Researcher: An arginine stands among the hydrophobic strand residues of this site, on the cobBQ-type GATase domain of cobyric acid synthase from Cereibacter sphaeroides.

The target sequence is: ALTVAWLAFSRVANFDDLDPLKQEPGLTVRMVRPGQPIPAEADLVILPGTKSTRGDLAFLRAQGWDVDLRAHHRRGGRVLGICGGYQMLGRSVADPEGLEGAPGVTEGLGLLDVETVMHPDKRLTRVAGRHRASGAELTGYEIHIGATEGPDCARPFAEIEGRPEGATSADGRVVGSYLHGMFGADGF

The starting minibinder, of 90 residues, is: NDDDDDDRAENARLYSAALMIGIIFTIVFDDFGPDHPLWRAFDRAVFAYLRALRRGASQRRIRRAYRAFVRAMLALIAERRRRRRRERRR

The two are predicted to dock like this:
Amino acid sequence: ALTVAWLAFSRVANFDDLDPLKQEPGLTVRMVRPGQPIPAEADLVILPGTKSTRGDLAFLRAQGWDVDLRAHHRRGGRVLGICGGYQMLGRSVADPEGLEGAPGVTEGLGLLDVETVMHPDKRLTRVAGRHRASGAELTGYEIHIGATEGPDCARPFAEIEGRPEGATSADGRVVGSYLHGMFGADGF
Amino acid sequence: NDDDDDDRAENARLYSAALMIGIIFTIVFDDFGPDHPLWRAFDRAVFAYLRALRRGASQRRIRRAYRAFVRAMLALIAERRRRRRRERRR
């Protein structure tokens, strides 16, 4: 079976979105709760969206999940970061205006060659696009709460209204994107 | 009218799940390449299933597309397992 590990940053991390995936033959979905290690058998680890990137990065480190993720990556494991999870994967996350709390810069996990600076530019925008690797059509929300740039953005996750979005590591094993809620019904 | 809304909601949930699986597979099976026959078969099957769900095809056609999608998914997983065994022997 293909094992997908999903990191639970919030106390109510049990999203209904995972139920359909759990029903598929050949897939094993593991919710990784605080106090649990990331399972060694995971083929993919997902860092979901969060409201406090730097706070949950500290939380992630407190759980030892940073060490687990590096071991996972060394074994050839794959990683997907969404929104705040994408930001965590880079080299650094800067919040000079204190949008999430105290101003500052936090060192990222370093699995993507990107850097993030938080900005109060835009809010939630409903978008349509195309997943670059599969060609699949996407609908969802693009959260513009920061700017993420760097060499890995030359390999985007998606094309959103004619613009590239997201990042992929050079070896193709780590992917990040700001698309959130892209699995909702609104695009039907 | 309520039946149509229920069907659309269910198809949307199934669409979202299948799309997530498609995305996961593009990340996990990246090393197969876009021209690998099992990858192409999976890509075709997942898009056929997504299309059937979006169009609101008959339940018979949706189930047929789902079965093809599952078969292609399992074929990829099995081949990955075979590759990993070969790599360990080297």

Modeller: Every structure here is computed, and every verdict on binding is a prediction from a modelled interface, not a measurement. Each mutant changes the binder and is compared with the reference, the best design so far.

Researcher: Binder Met20, in helix 1, rests against target Leu21 and Phe183. Does changing methionine 20 to glutamine disrupt association?

Modeller: Yes, predicted association weakens slightly. Glutamine keeps Phe183 and hydrogen-bonds to the target's Met182 backbone, but loses Leu21. This hydrophobic patch probably prefers a nonpolar partner.

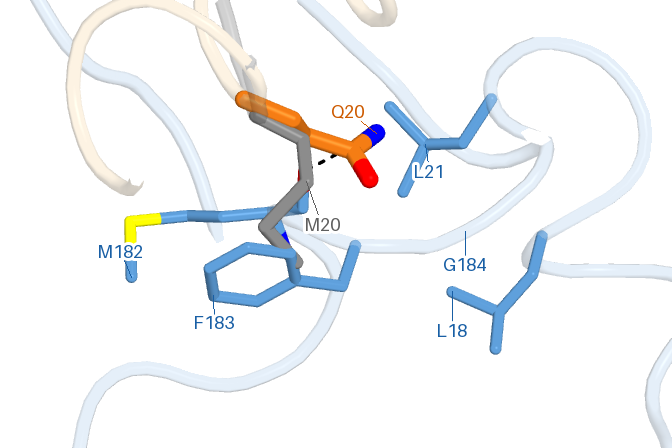
Methionine 20 (gray) to glutamine (orange), with target Leu21, Met182 and Phe183 (blue). These views use one predicted model apiece and draw its polar contacts as dashes; a bond that most other predictions lack is treated as absent in the text.

Researcher: Binder Ala12 touches target Ala185 and Phe188. Does alanine 12 to tryptophan make a stronger partner?

Modeller: No, an equivalent one is predicted. The ring meets target Arg126 and Thr139 instead, apparently trading one patch for another.

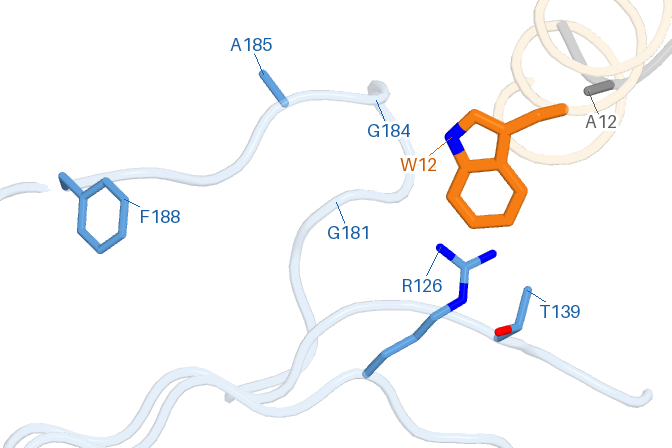
Alanine 12 to tryptophan, with target Arg126, Thr139, Ala185 and Phe188.

Researcher: True or false: methionine 20 to valine, at the contact with target Leu21 and Phe183, boosts affinity.

Modeller: False; predicted affinity stays level. Valine reaches both residues, so a smaller hydrophobic side chain seems sufficient.

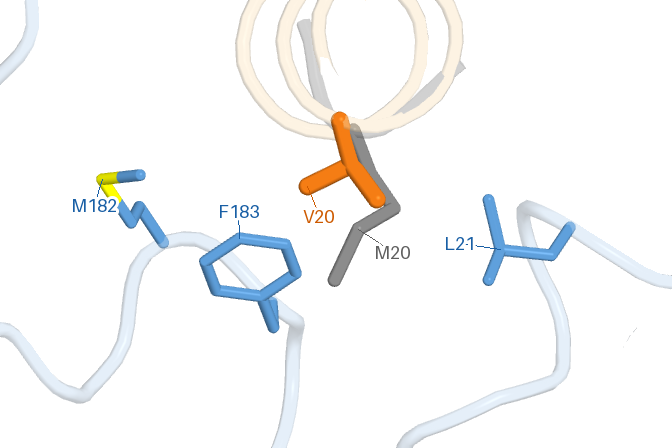
Methionine 20 to valine, with target Leu21 and Phe183.

Researcher: Binder Asp30 only grazes target Arg78, Asp171 and Gly172. True or false: aspartate 30 to asparagine loosens binding.

Modeller: False; modelled binding is tighter, and this mutant becomes the reference. Asparagine hydrogen-bonds to Arg78 and the backbones of Asp171 and Gly172. It may help both by shedding a negative charge near Asp171 and by supplying a hydrogen-bond donor.

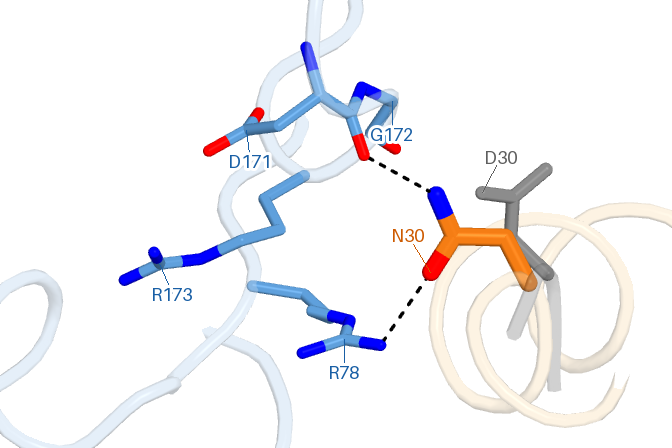
Aspartate 30 to asparagine, with target Arg78, Asp171 and Gly172.

Researcher: Binder Ala9 has no lasting contact with the target. Does alanine 9 to arginine disrupt association?

Modeller: No, predicted association is unaffected. Arginine finds no stable partner either, which probably explains it.

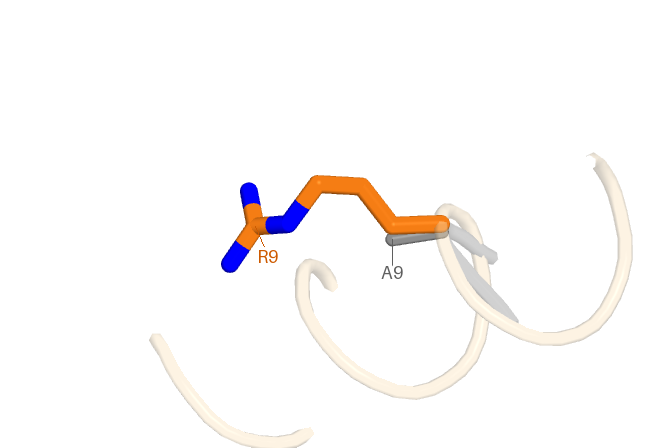
Alanine 9 to arginine, with no target residue near enough to show.

Researcher: Binder Thr26 lies against target His131 and Ala133. Does threonine 26 to serine give the target a stronger partner?

Modeller: No, the prediction is an equivalent one. Serine hydrogen-bonds to His131, perhaps offsetting the packing it gives up.

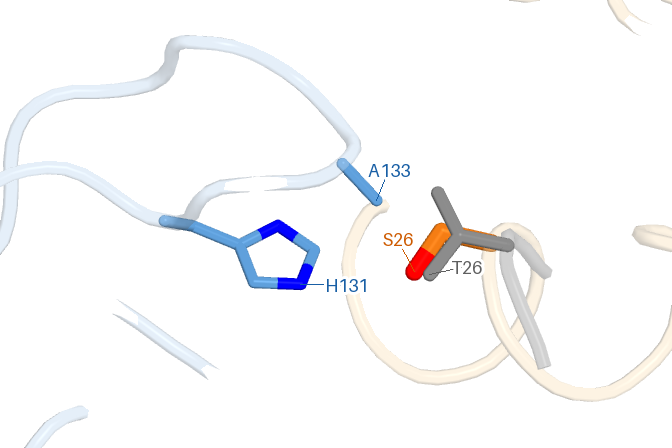
Threonine 26 to serine, with target His131 and Ala133.

Researcher: Binder Asn30 hydrogen-bonds to target Arg78, Asp171 and Gly172. True or false: asparagine 30 to alanine raises affinity.

Modeller: False; computed affinity falls. Alanine only touches Gly172. The missing hydrogen bonds may matter in this reference, but binder Met20 also loses target Leu21, so the cause is uncertain.

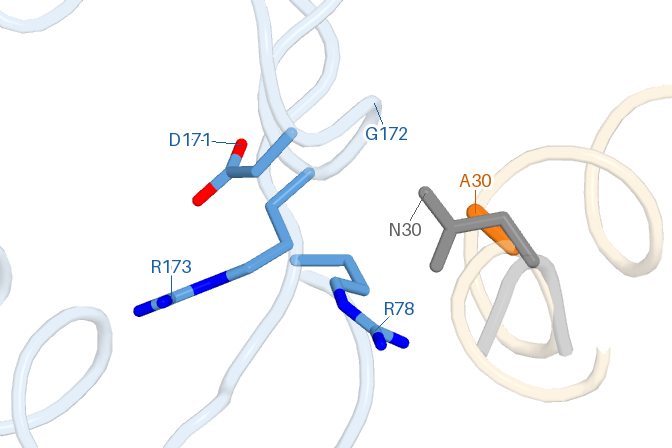
Asparagine 30 to alanine, with target Arg78, Asp171 and Gly172.

Researcher: True or false: changing methionine 20 to leucine, where it meets target Leu21 and Phe183, weakens binding.

Modeller: False; predicted binding is roughly equal. Leucine keeps both contacts, suggesting again that hydrophobic character matters more here than exact shape.

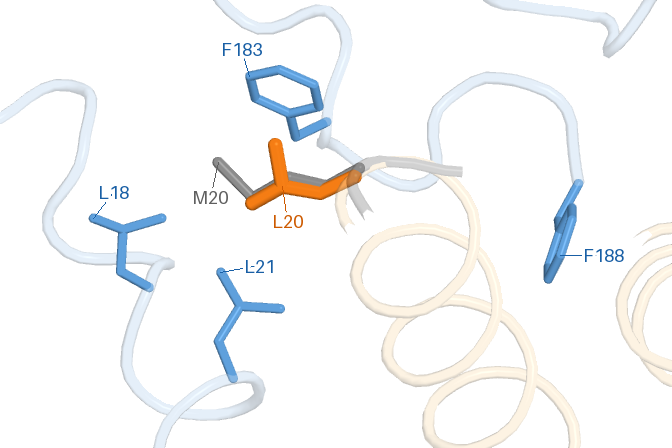
Methionine 20 to leucine, with target Leu18, Leu21 and Phe183.

Researcher: Does threonine 26 to histidine, at the contact with target His131 and Ala133, disrupt association?

Modeller: No, predicted association improves slightly, and His26 joins Asn30 in the reference. The ring keeps both neighbours and reaches target Ser134, probably covering this surface a little more fully.

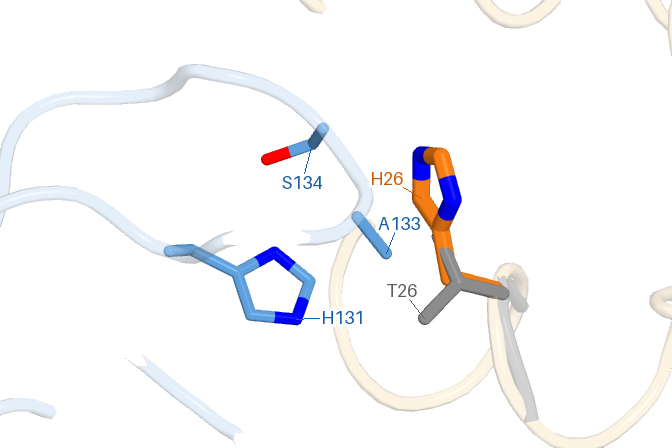
Threonine 26 to histidine, with target His131, Ala133 and Ser134.

Researcher: In helix 3, binder Leu74 leans on target Pro25. Does leucine 74 to histidine make a stronger partner?

Modeller: No, a comparable one is expected. Histidine leaves Pro25 and merely brushes target Gly26, so the leucine's contact seems dispensable.

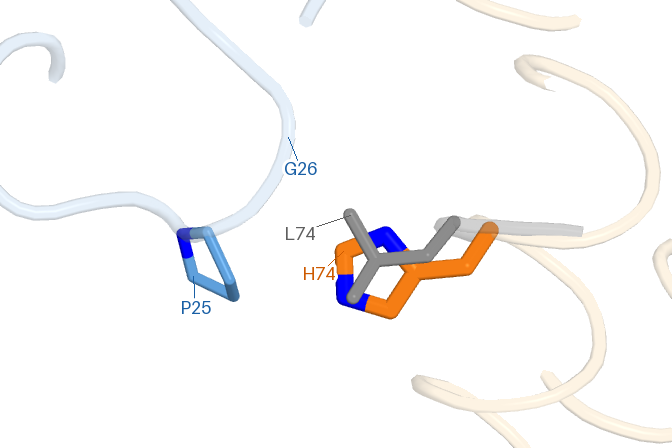
Leucine 74 to histidine, with target Pro25 and Gly26.

Researcher: Binder Met73 also touches target Pro25. True or false: methionine 73 to arginine boosts affinity.

Modeller: True, predicted affinity rises slightly, and Arg73 is carried into the reference. It forms a salt bridge with target Glu24 and a hydrogen bond to the Pro25 backbone. A long, positive side chain plausibly suits a loop offering both an acid and a carbonyl.

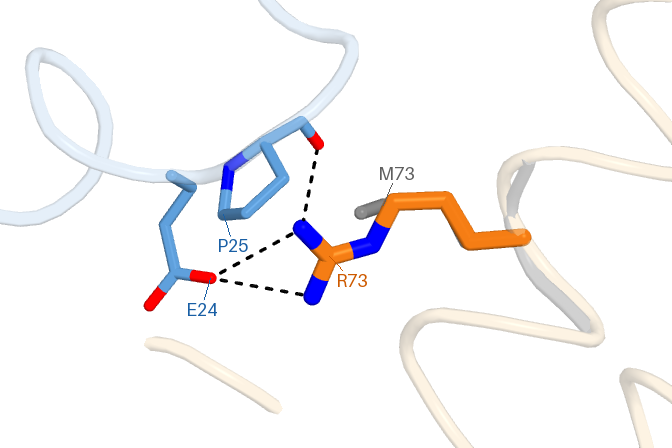
Methionine 73 to arginine, with target Glu24 and Pro25.

Researcher: Binder Ser16 now skims target Met182 and Gly184. True or false: the serine 16 to threonine mutant binds less tightly.

Modeller: False; modelled binding is about equal. Threonine meets target Phe183 and hydrogen-bonds to the Gly184 backbone, but binder Arg54 loses its salt bridge to target Glu137, possibly cancelling the gain.

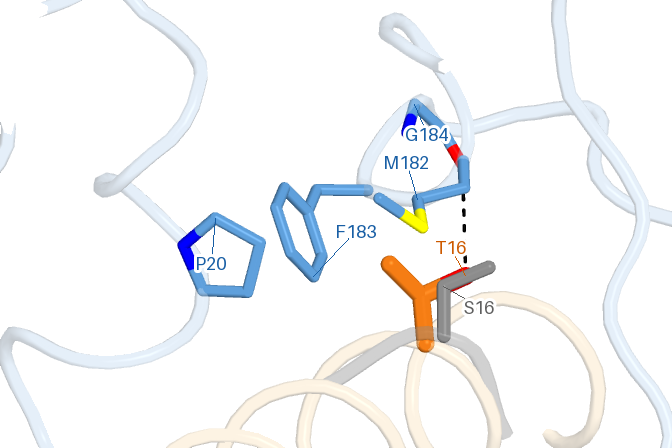
Serine 16 to threonine, with target Met182, Phe183 and Gly184.

Researcher: Binder Ile21 nestles against target Leu21, Glu24 and Leu27. Does isoleucine 21 to leucine disrupt association?

Modeller: No, computed association is unaffected. The same target residues stay in contact, so the patch appears to accept either branching pattern.

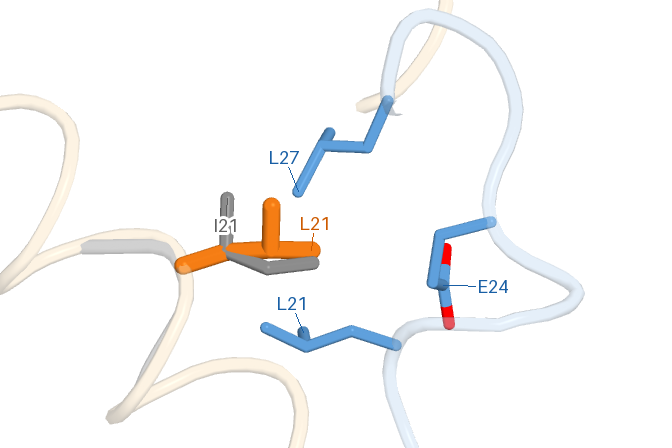
Isoleucine 21 to leucine, with target Leu21, Glu24 and Leu27.

Researcher: Binder Asn30 still hydrogen-bonds to target Arg78, Asp171 and Gly172. Does asparagine 30 to phenylalanine make a stronger partner?

Modeller: No, a weaker one is predicted. The ring lies against those residues and target Arg173 without hydrogen bonds, and binder Val28 loses its packing and backbone hydrogen bond with Arg78. The bulk probably disturbs the neighbouring fit.

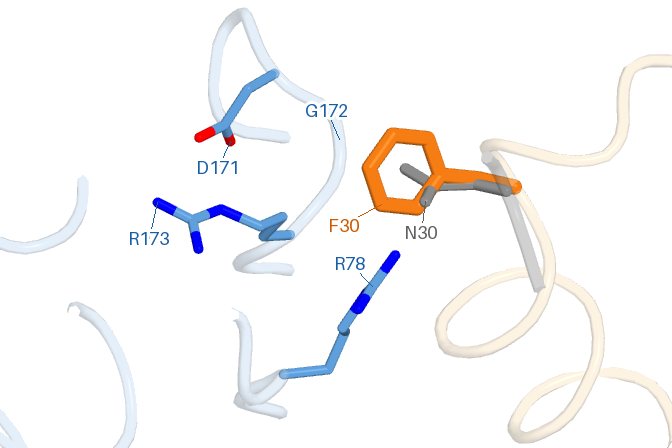
Asparagine 30 to phenylalanine, with target Arg78, Asp171, Gly172 and Arg173.

Researcher: Binder Ala17 scarcely reaches target Pro20 and Leu21. True or false: alanine 17 to aspartate increases affinity.

Modeller: False; expected affinity stays level. Aspartate contacts Pro20 but sits near the negative charge of target Glu24, and the effects may balance.

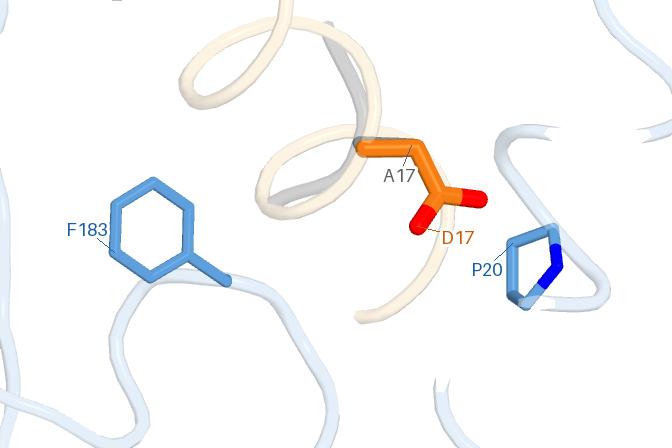
Alanine 17 to aspartate, with target Pro20 and Phe183.

Researcher: True or false: alanine 17 to tyrosine, at that same faint contact, loosens binding.

Modeller: True, it is predicted to bind less tightly. Tyrosine touches target Pro20, while binder Asn30, Ile77 and Arg80 each lose a contact. Accommodating the large ring may shift the binder.

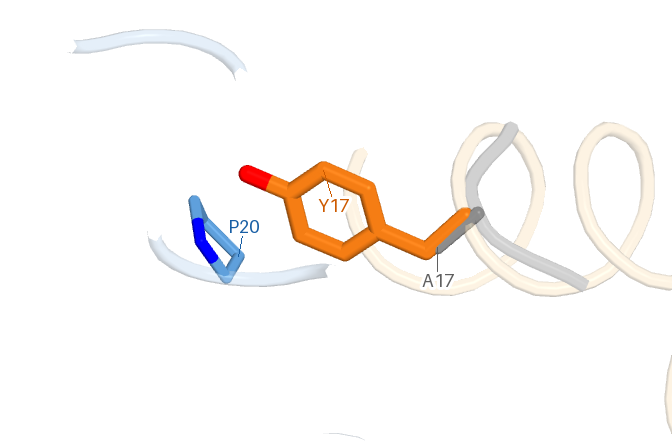
Alanine 17 to tyrosine, with target Pro20.

Researcher: With His26 and Arg73 now in the binder, does asparagine 30 to alanine, at the hydrogen bonds to target Arg78, Asp171 and Gly172, disrupt association?

Modeller: No, this time predicted association is unaffected. Alanine hardly reaches Arg78 and Gly172, so the local contacts do not explain the difference. Perhaps the intervening changes make those bonds less necessary.

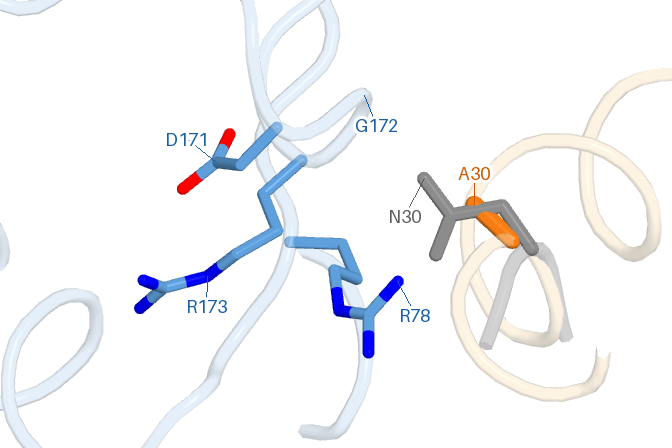
Asparagine 30 to alanine, with target Arg78, Asp171, Gly172 and Arg173.

Researcher: Does asparagine 30 to valine, replacing that same hydrogen-bonding amide, give the target a stronger partner?

Modeller: No, an equivalent one is predicted. Valine touches only target Gly172. In this reference, a compact, uncharged residue seems enough.

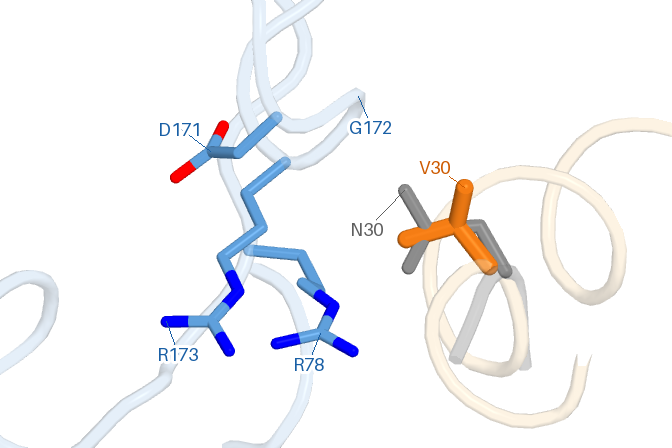
Asparagine 30 to valine, with target Arg78, Asp171 and Gly172.

Researcher: Which design is best overall?

Modeller: The one combining aspartate 30 to asparagine, threonine 26 to histidine and methionine 73 to arginine. It is predicted to bind far better than the start, and its interface is modelled with confidence.

Its sequence is: NDDDDDDRAENARLYSAALMIGIIFHIVFNDFGPDHPLWRAFDRAVFAYLRALRRGASQRRIRRAYRAFVRARLALIAERRRRRRRERRR

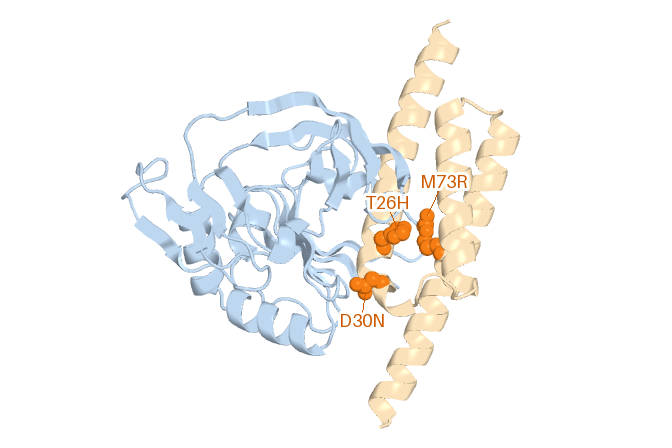
The final complex, with the target pale blue, the binder pale orange and the changed side chains as orange spheres.

Researcher: What does this target want from a binder?

Modeller: The predictions favor a hydrophobic face on helix 1 with polar edges. Binder positions 20 and 21 cover target Leu21, Leu27 and Phe183, and accept more than one nonpolar shape. Binder Leu19, Ile23, Ile24, Phe25, Ile27 and Val28 extend that face over the target's strands, though no mutant tests them.

Around target Arg78, binder Asp31 supplies a salt bridge, and position 30 favors a compact, neutral residue, with asparagine the most consistent choice. Histidine at binder position 26 and arginine at 73 each add a slight predicted gain, beside target His131 and Glu24 respectively. Binder Arg54 pairs with target Glu137, and binder Arg80 and Arg84 with target Asp43, also untested.

The predictions argue against aspartate or phenylalanine at binder position 30, tyrosine at 17 and, more mildly, glutamine at 20. They favor matching the local charge and available space over simply adding bulk.